A tyrosine on one helix of the DUF1488 domain-containing protein from Bosea sits at the centre of the site that this 88-residue minibinder is modelled to cover. All the structures here, and every change in binding, come from computation rather than measurement.

The target sequence is MRLAMAFVFDAHTAPDLANWRQGVRFCMVDGTRRATCLIGTSTLRELGPDELESDKQCLAQFYLHCGVIASAAARLLGAGVSEGNSIVQVMLANLL

The binder starts as SSLANLLEALGAIVGLQAQAAEVGVKIDELDIRLFLKQYNLSEKDKELIVKAVKDKKAFDEVEKLVKKSGDKELIAEFAEIKKKREAQ

Backbone model:
């Protein structure tokens, strides 16, 4: 059967904004486990030239780069970054 | 099953597109392909998903495959995907 599974984006749980627009929270799943990830607003701002002054702008920036963000989150989770159930932070260095 | 994996990935993309549309974003093909790397899919299935996302004819071909399978759970899953796609 499956001996290892990669984490994939959980499309059944909509991303949402963390308190005070710290960033966008999203979930990754691997069939049996769920991981909560966060990409900070400062990191999202680095991905483009636009101001991120509203909830809609922050979410839009997340979706505009969702493939690369999800790929980075999967790599972090595959490397065991979230030892335990803590929130996995996707940093600019993980996107580069 | 490979059809189940295909529907899981397709459903994830359609759901993500619906969410992105609410904030005025259209997810491009490169991001779809990066997204699909995380799923256990053949290259043929990845291409079918990319086409089905953009092209109604290809989406209808996936529907035919699902109905031909006779699998009640996959048929129900596809119906939800179709509903989300049409709501956009």
């Amino acid at each position: 059967m499956r001996l290892a599974m990669a984490f994939v984006f959980d499309a059944h749980t909509a991303p949402d904004l963390a308190n005070w627009r710290q960033g966008v929270r999203f979930c990754m799943v691997d069939g049996t486990r769920r991981a909560t990830c966060l990409i900070g607003t400062s990191t999202l701002r680095e991905l483009g030239p636009d101001e991120l002054e509203s909830d809609k702008q922050c979410l839009a920036q997340f979706y505009l780069h969702c493939g690369v963000i999800a790929s980075a989150a999967a790599r972090l989770l595959g490397a065991g970054v979230s030892e335990g159930n803590s929130i996995v932070q996707v940093m600019l260095a993980n996107l580069l | 099953s490979s059809l189940a994996n295909l529907l899981e990935a397709l459903g994830a993309i359609v759901g993500l597109q619906a969410q992105a549309a609410e904030v005025g974003v259209k997810i491009d093909e490169l991001d779809i392909r990066l997204f699909l790397k995380q799923y256990n899919l053949s290259e043929k299935d990845k291409e079918l998903i990319v086409k089905a996302v953009k092209d109604k004819k290809a989406f209808d071909e996936v529907e035919k495959l699902v109905k031909k399978s006779g699998d009640k759970e996959l048929i129900a899953e596809f119906a939800e995907i179709k509903k989300k796609r049409e709501a956009q």

That tyrosine is the target's Y63, and the binder's first helix meets it with L16, Q19, A20 and V23. A binder loop carrying V25 and I27 follows, and then the second helix runs past the target's G67 and A70 toward a target loop bearing V8 and F9. Each mutant is compared with the parent, meaning the best design so far, and every substitution is in the binder.

Suppose you are considering ordering the D31S mutant: should you expect it to bind better or worse than the parent? Better; predicted binding improves. On the binder's second helix, D31 lies against the target's H65 and G67 and hydrogen bonds to the G67 backbone, whereas serine only grazes the stretch from L64 to G67. Fewer contacts do not explain a gain, but a negative charge may be uncomfortable so close to backbone carbonyl oxygens. D31S is carried forward.

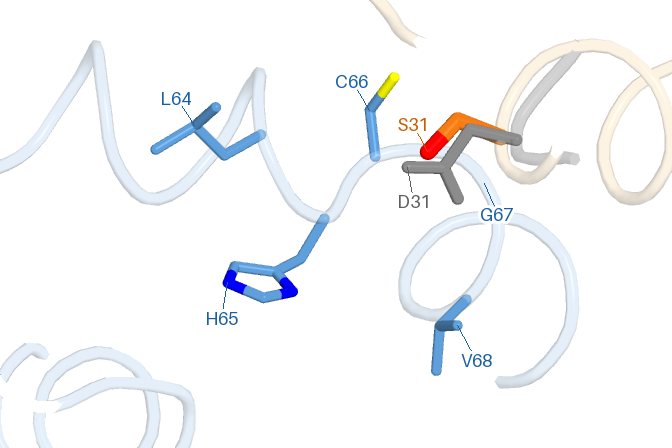
D31S beside target residues L64 to V68, with the old side chain in gray, the new one in orange and the target's residues in blue. Dashes in these pictures mark polar contacts in a single prediction; the text goes by what most predictions agree on, which may be fewer bonds.

Do L16Q and V25Q together strengthen the binder's hold on the target? No, predicted binding gets far weaker. In the parent, L16 on the first helix rests on the target's F9, Y63 and C66, while V25 in the loop covers A60, Y63 and L64. The mutant cannot be placed reliably on the target, so its contacts are unknown. Polar amides probably suit this greasy surface poorly, though the damage cannot be assigned to either substitution.

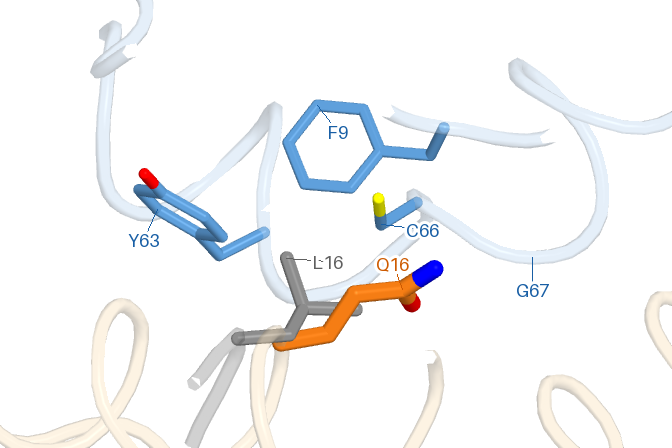
L16Q with the target's F9, Y63, C66 and G67.

Does the Q19R mutant gain or lose affinity? Neither; predicted affinity is conserved. Q19, on the first helix, touches the target's A14 and Y63 and hydrogen bonds to both Y63 and the A11 backbone. Arginine keeps all of this except the hydrogen bond to Y63, which therefore seems dispensable. The parent stays as it is.

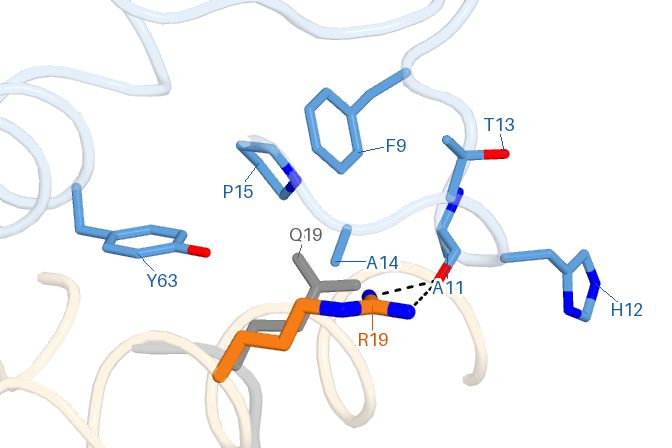
Q19R near the target's A11, A14 and Y63.

Will the target be bound less tightly after Y39F? Yes, less tightly, according to the prediction. Position 39 lies in the loop after the binder's second helix, and either ring leans on the target's V8. Elsewhere, the binder's L34 loses touch with the target's V68. The hydroxyl may help position this end of the helix, but it has no identified partner on the target, so the cause is uncertain. Y39 stays.

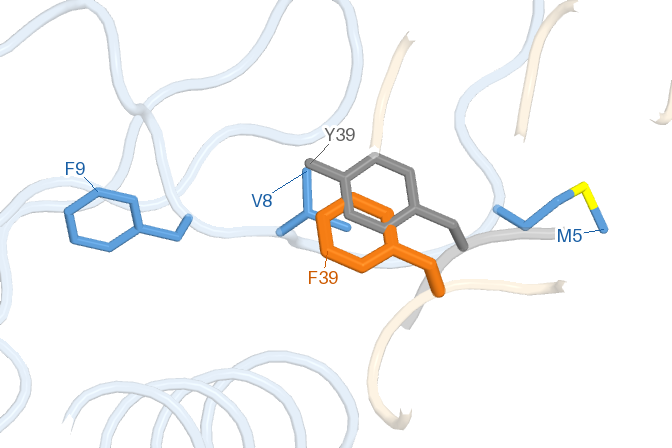
Y39F beside the target's M5, V8 and F9.

Would a mutant carrying Q19R and S31N bind better or worse? Better, as modelled. Where serine hardly reaches the target, N31 hydrogen bonds to the backbone of L64, G67 and V68 and fits against H65 and G67. R19 keeps the contacts with the target's A14 and Y63 but not glutamine's hydrogen bonds. The backbone of the binder's L34 also gains a hydrogen bond to the target's S71, while the binder's Q38 leaves the target's A74.

Asparagine is about the size of aspartate, but is uncharged and can donate hydrogen bonds, which plausibly suits exposed backbone. Q19R alone changed little, hinting at a role for N31, though S31N is not tested separately. Both substitutions enter the parent.

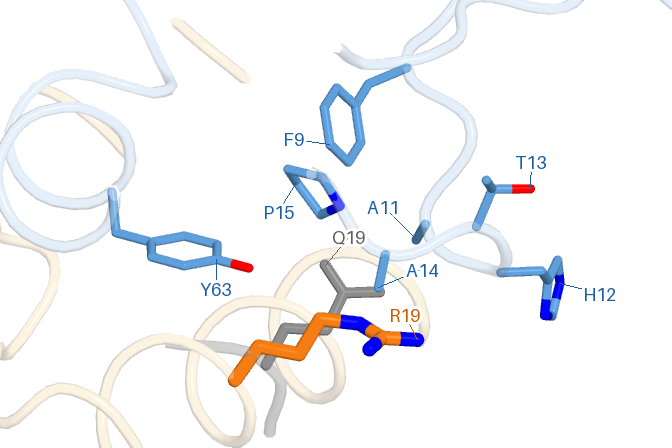
Q19R, made together with S31N, near the target's A11, A14 and Y63.

Do R19L and Q38K tighten the binder's grip? No, computed binding stays roughly where it was. Leucine meets the target's A14 and Y63 as arginine does. On the second helix, Q38 touches the target's V8 and A70 and hydrogen bonds to the F9 backbone, while lysine lies against A6 and A74 instead. The binder's L16 picks up the target's C66, but its L34 loses the bond to S71 and its F35 leaves A70. These changes may offset one another, and neither substitution is kept.

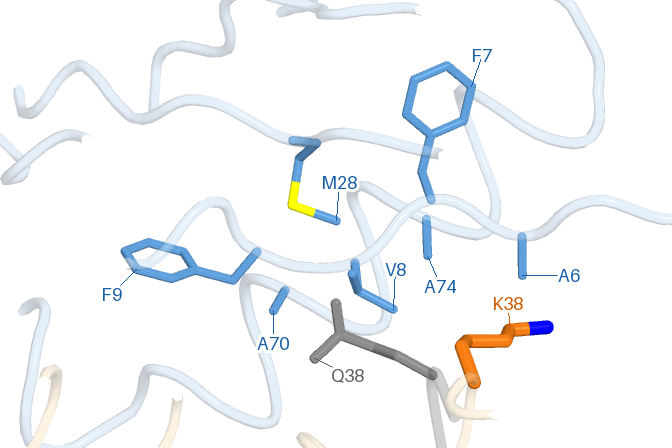
Q38K among the target's A6, V8, F9, A70 and A74.

Is affinity gained or lost with Q38V? Neither; it is predicted to hold steady. Valine keeps the contact with the target's V8 and trades A70 for S71 and A74. Its side chain cannot hydrogen bond to the F9 backbone, and the bond from the binder's L34 to S71 goes too. Nonpolar contact may make up for these losses, or the bonds may be worth little. Q38 remains.

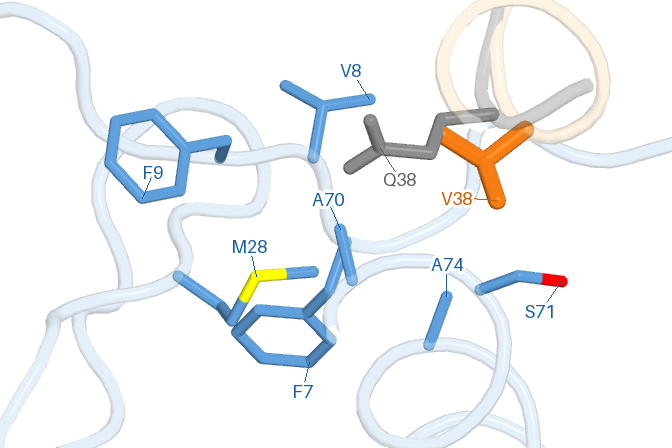
Q38V with the target's V8, F9, A70, S71 and A74.

Will V25I and Q38F loosen binding? No, the target is expected to be held about equally tightly. In the current parent V25 touches the target's A60 and L64, and the larger isoleucine reaches Y63 too. F38 covers V8, A70 and A74 without glutamine's hydrogen bond. The binder's N31 adds a bond to the C66 backbone, while its L34 loses S71 and its Y39 loses V8. The extra hydrophobic bulk seems to fit without net benefit, so the parent is unchanged.

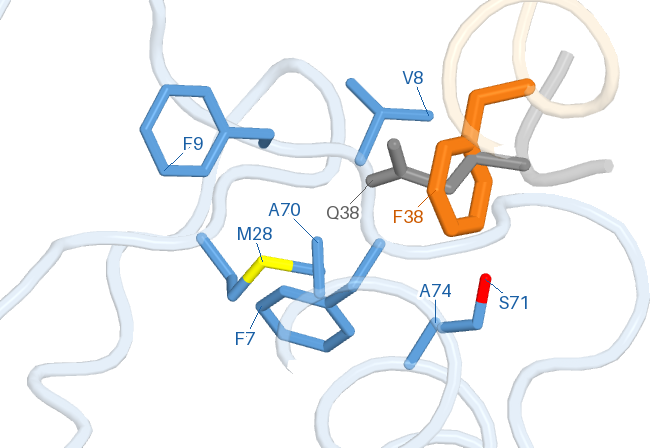
Q38F, made together with V25I, among the target's V8, F9, A70 and A74.

If you ordered I49V, should you expect better or worse binding? Neither; the prediction is about the same. Position 49 is on the binder's third helix, where neither side chain makes lasting contact with the target. The fold apparently tolerates losing a methyl group here, and I49 stays.

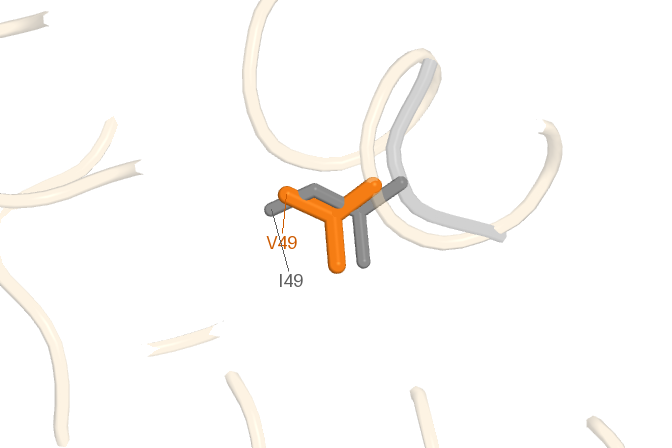
I49V, with no target residue near enough to draw.

Does L16I strengthen the interaction? No, modelled binding scarcely moves. L16 now rests on the target's F9 and Y63, and isoleucine keeps both while also touching C66. A nonpolar side chain of the same size seems to serve this aromatic patch equally well despite its different branching. The parent keeps leucine.

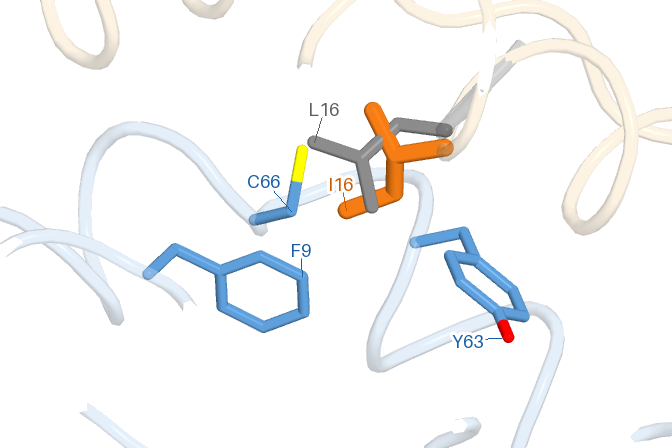
L16I against the target's F9, Y63 and C66.

Does the R85K mutant gain affinity or give some up? Neither; computed affinity is preserved. The substitution exchanges one positive side chain for another on the binder's fifth helix, and neither engages the target. It is not adopted.

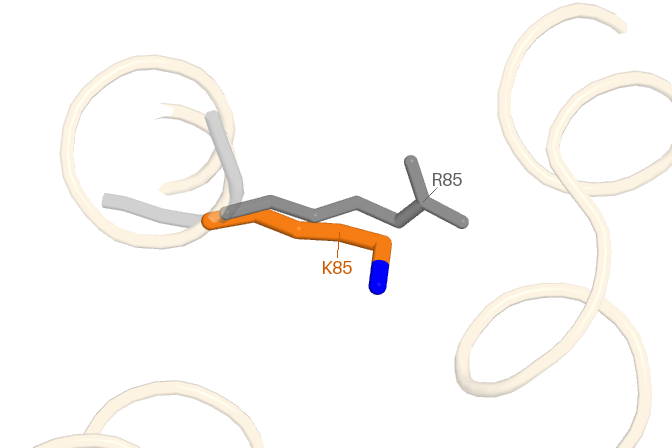
R85K, with no target residue within drawing range.

Will the target be held less tightly with E22R and V23I? No, about as tightly, by prediction. On the first helix, E22 only brushes the target's K56, and arginine makes no persistent contact, which may be why reversing the charge shows no cost. I23 occupies the same patch as valine, against the target's K56, L59, A60 and Y63, so there appears to be room for another methyl group. The parent stands.

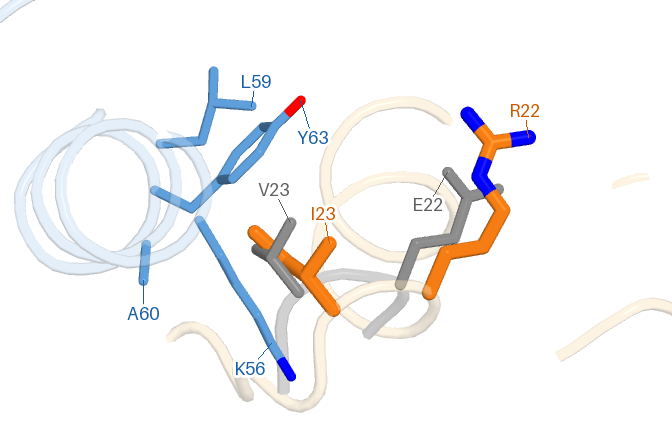
V23I and E22R near the target's K56, L59, A60 and Y63.

Would the mutant with R19L and V23D bind better or worse? Worse; predicted binding drops steeply. L19 retains the target's A14 and Y63, and the binder's L16 gains C66. But aspartate at 23 touches only Y63, abandoning the K56, L59 and A60 that valine covers. Although K56 offers an opposite charge, no salt bridge appears. R19L was tolerated alongside Q38K, so a carboxylate on this largely nonpolar patch is the likelier cause, though V23D is not tested alone. Both are discarded.

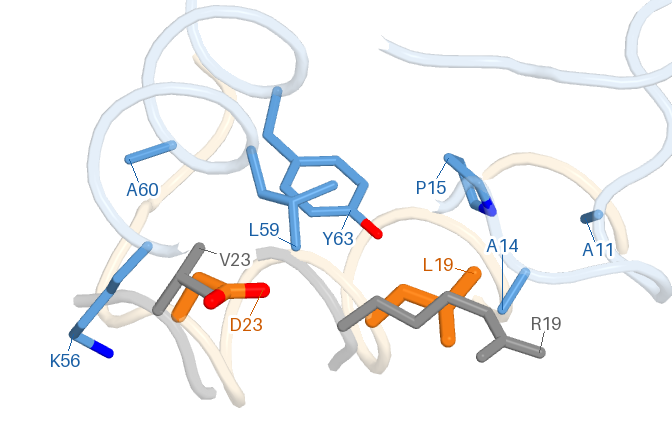
R19L and V23D with the target's A14, K56, L59, A60 and Y63.

Does G15L give the binder a firmer hold? Yes, it is predicted to strengthen binding. Glycine at this point on the first helix has no side chain to offer, whereas leucine reaches the target's loop at A11 and H12. The added contact probably helps, and leucine also favors a helix more than glycine does. G15L joins the parent.

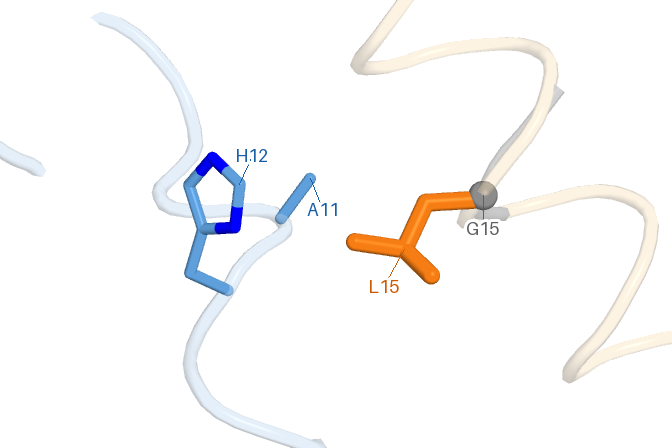
G15L beside the target's A11 and H12.

Is affinity raised or lowered by L48K? Neither; the predicted affinity is much the same. Position 48 lies on the binder's third helix, and neither leucine nor lysine settles against the target, which probably explains why a new charge matters so little. L48 is retained.

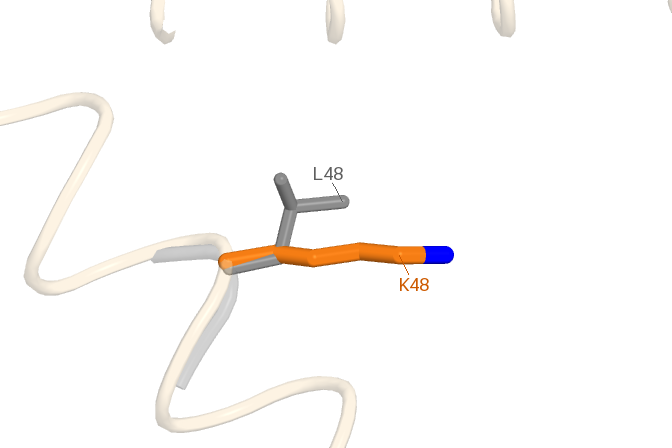
L48K, with no target residue close enough to show.

Will A20W leave the target less tightly bound? Yes, far less tightly in the prediction. A20, on the first helix, sits directly against the target's Y63. Tryptophan touches both Y63 and C66, and the binder's F35 gains G67. However, the binder's I27 loses C66, and its N31 loses both its contact with G67 and its hydrogen bond to V68. The large ring seems to push neighbouring parts of the interface out of place. Alanine stays.

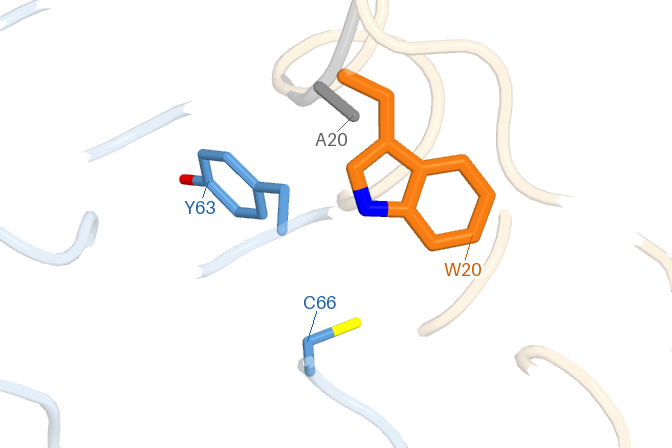
A20W against the target's Y63 and C66.

Would you expect the A20N mutant to bind better or worse? Worse; computed binding falls a long way. Asparagine still meets the target's Y63, the binder's N31 gains a hydrogen bond to that residue's backbone, and its F35 gains G67. Yet the binder's V25 comes off Y63, its I27 off C66 and its N31 loses its close fit against G67. Since a modest polar side chain and a large aromatic one both disturb these neighbours, space at position 20 is probably very tight. The parent keeps A20.

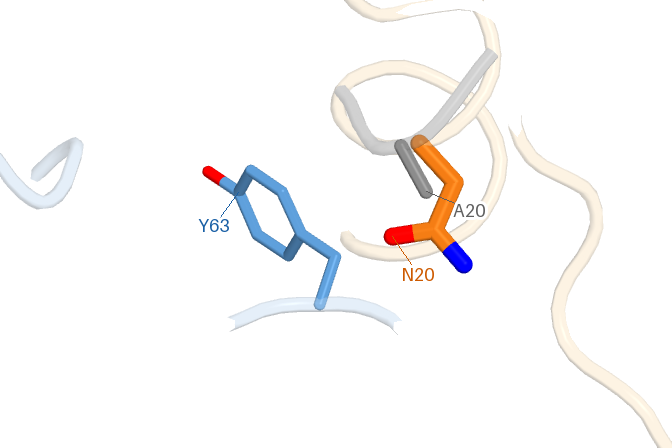
A20N against the target's Y63.

The best design overall is the parent established by G15L. It differs from the start by G15L, Q19R and D31N, and is predicted to bind far better, with a confidently modelled interface in which R19 also hydrogen bonds to the target's A11 backbone.

Its sequence is SSLANLLEALGAIVLLQARAAEVGVKIDELNIRLFLKQYNLSEKDKELIVKAVKDKKAFDEVEKLVKKSGDKELIAEFAEIKKKREAQ

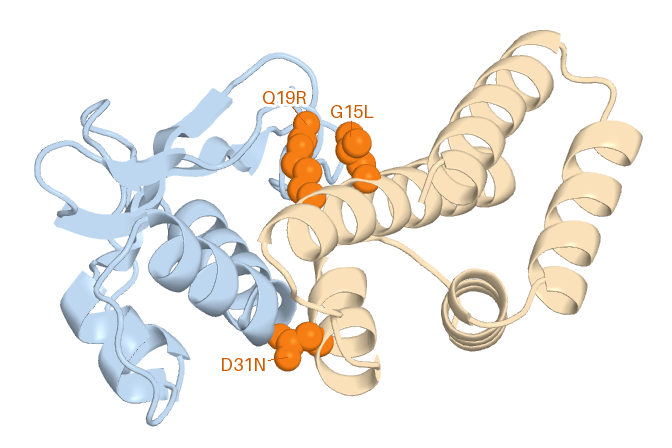
The whole final complex, with the target in pale blue, the binder in pale orange and the side chains that differ from the start as orange spheres.

For this target, the predictions favor a close, nonpolar fit around Y63. That means alanine at binder position 20 and aliphatic side chains at 16, 23 and 25, where isoleucine is tolerated, with I27 covering the target's C66. They also favor leucine at 15 to reach the target's A11 and H12, and an uncharged residue at 31, where the best design's asparagine hydrogen bonds to the backbone around G67. L34 and F35 extend the contact along the target, and tyrosine is preferred to phenylalanine at 39, beside the target's V8.

Binder positions 19 and 38 accept varied side chains, and the substitutions tried at 22, 48, 49 and 85 make little predicted difference. The changes to avoid are a larger residue at 20, a return to aspartate at 31 and, judging from paired substitutions, polar or charged groups at 16, 23 and 25.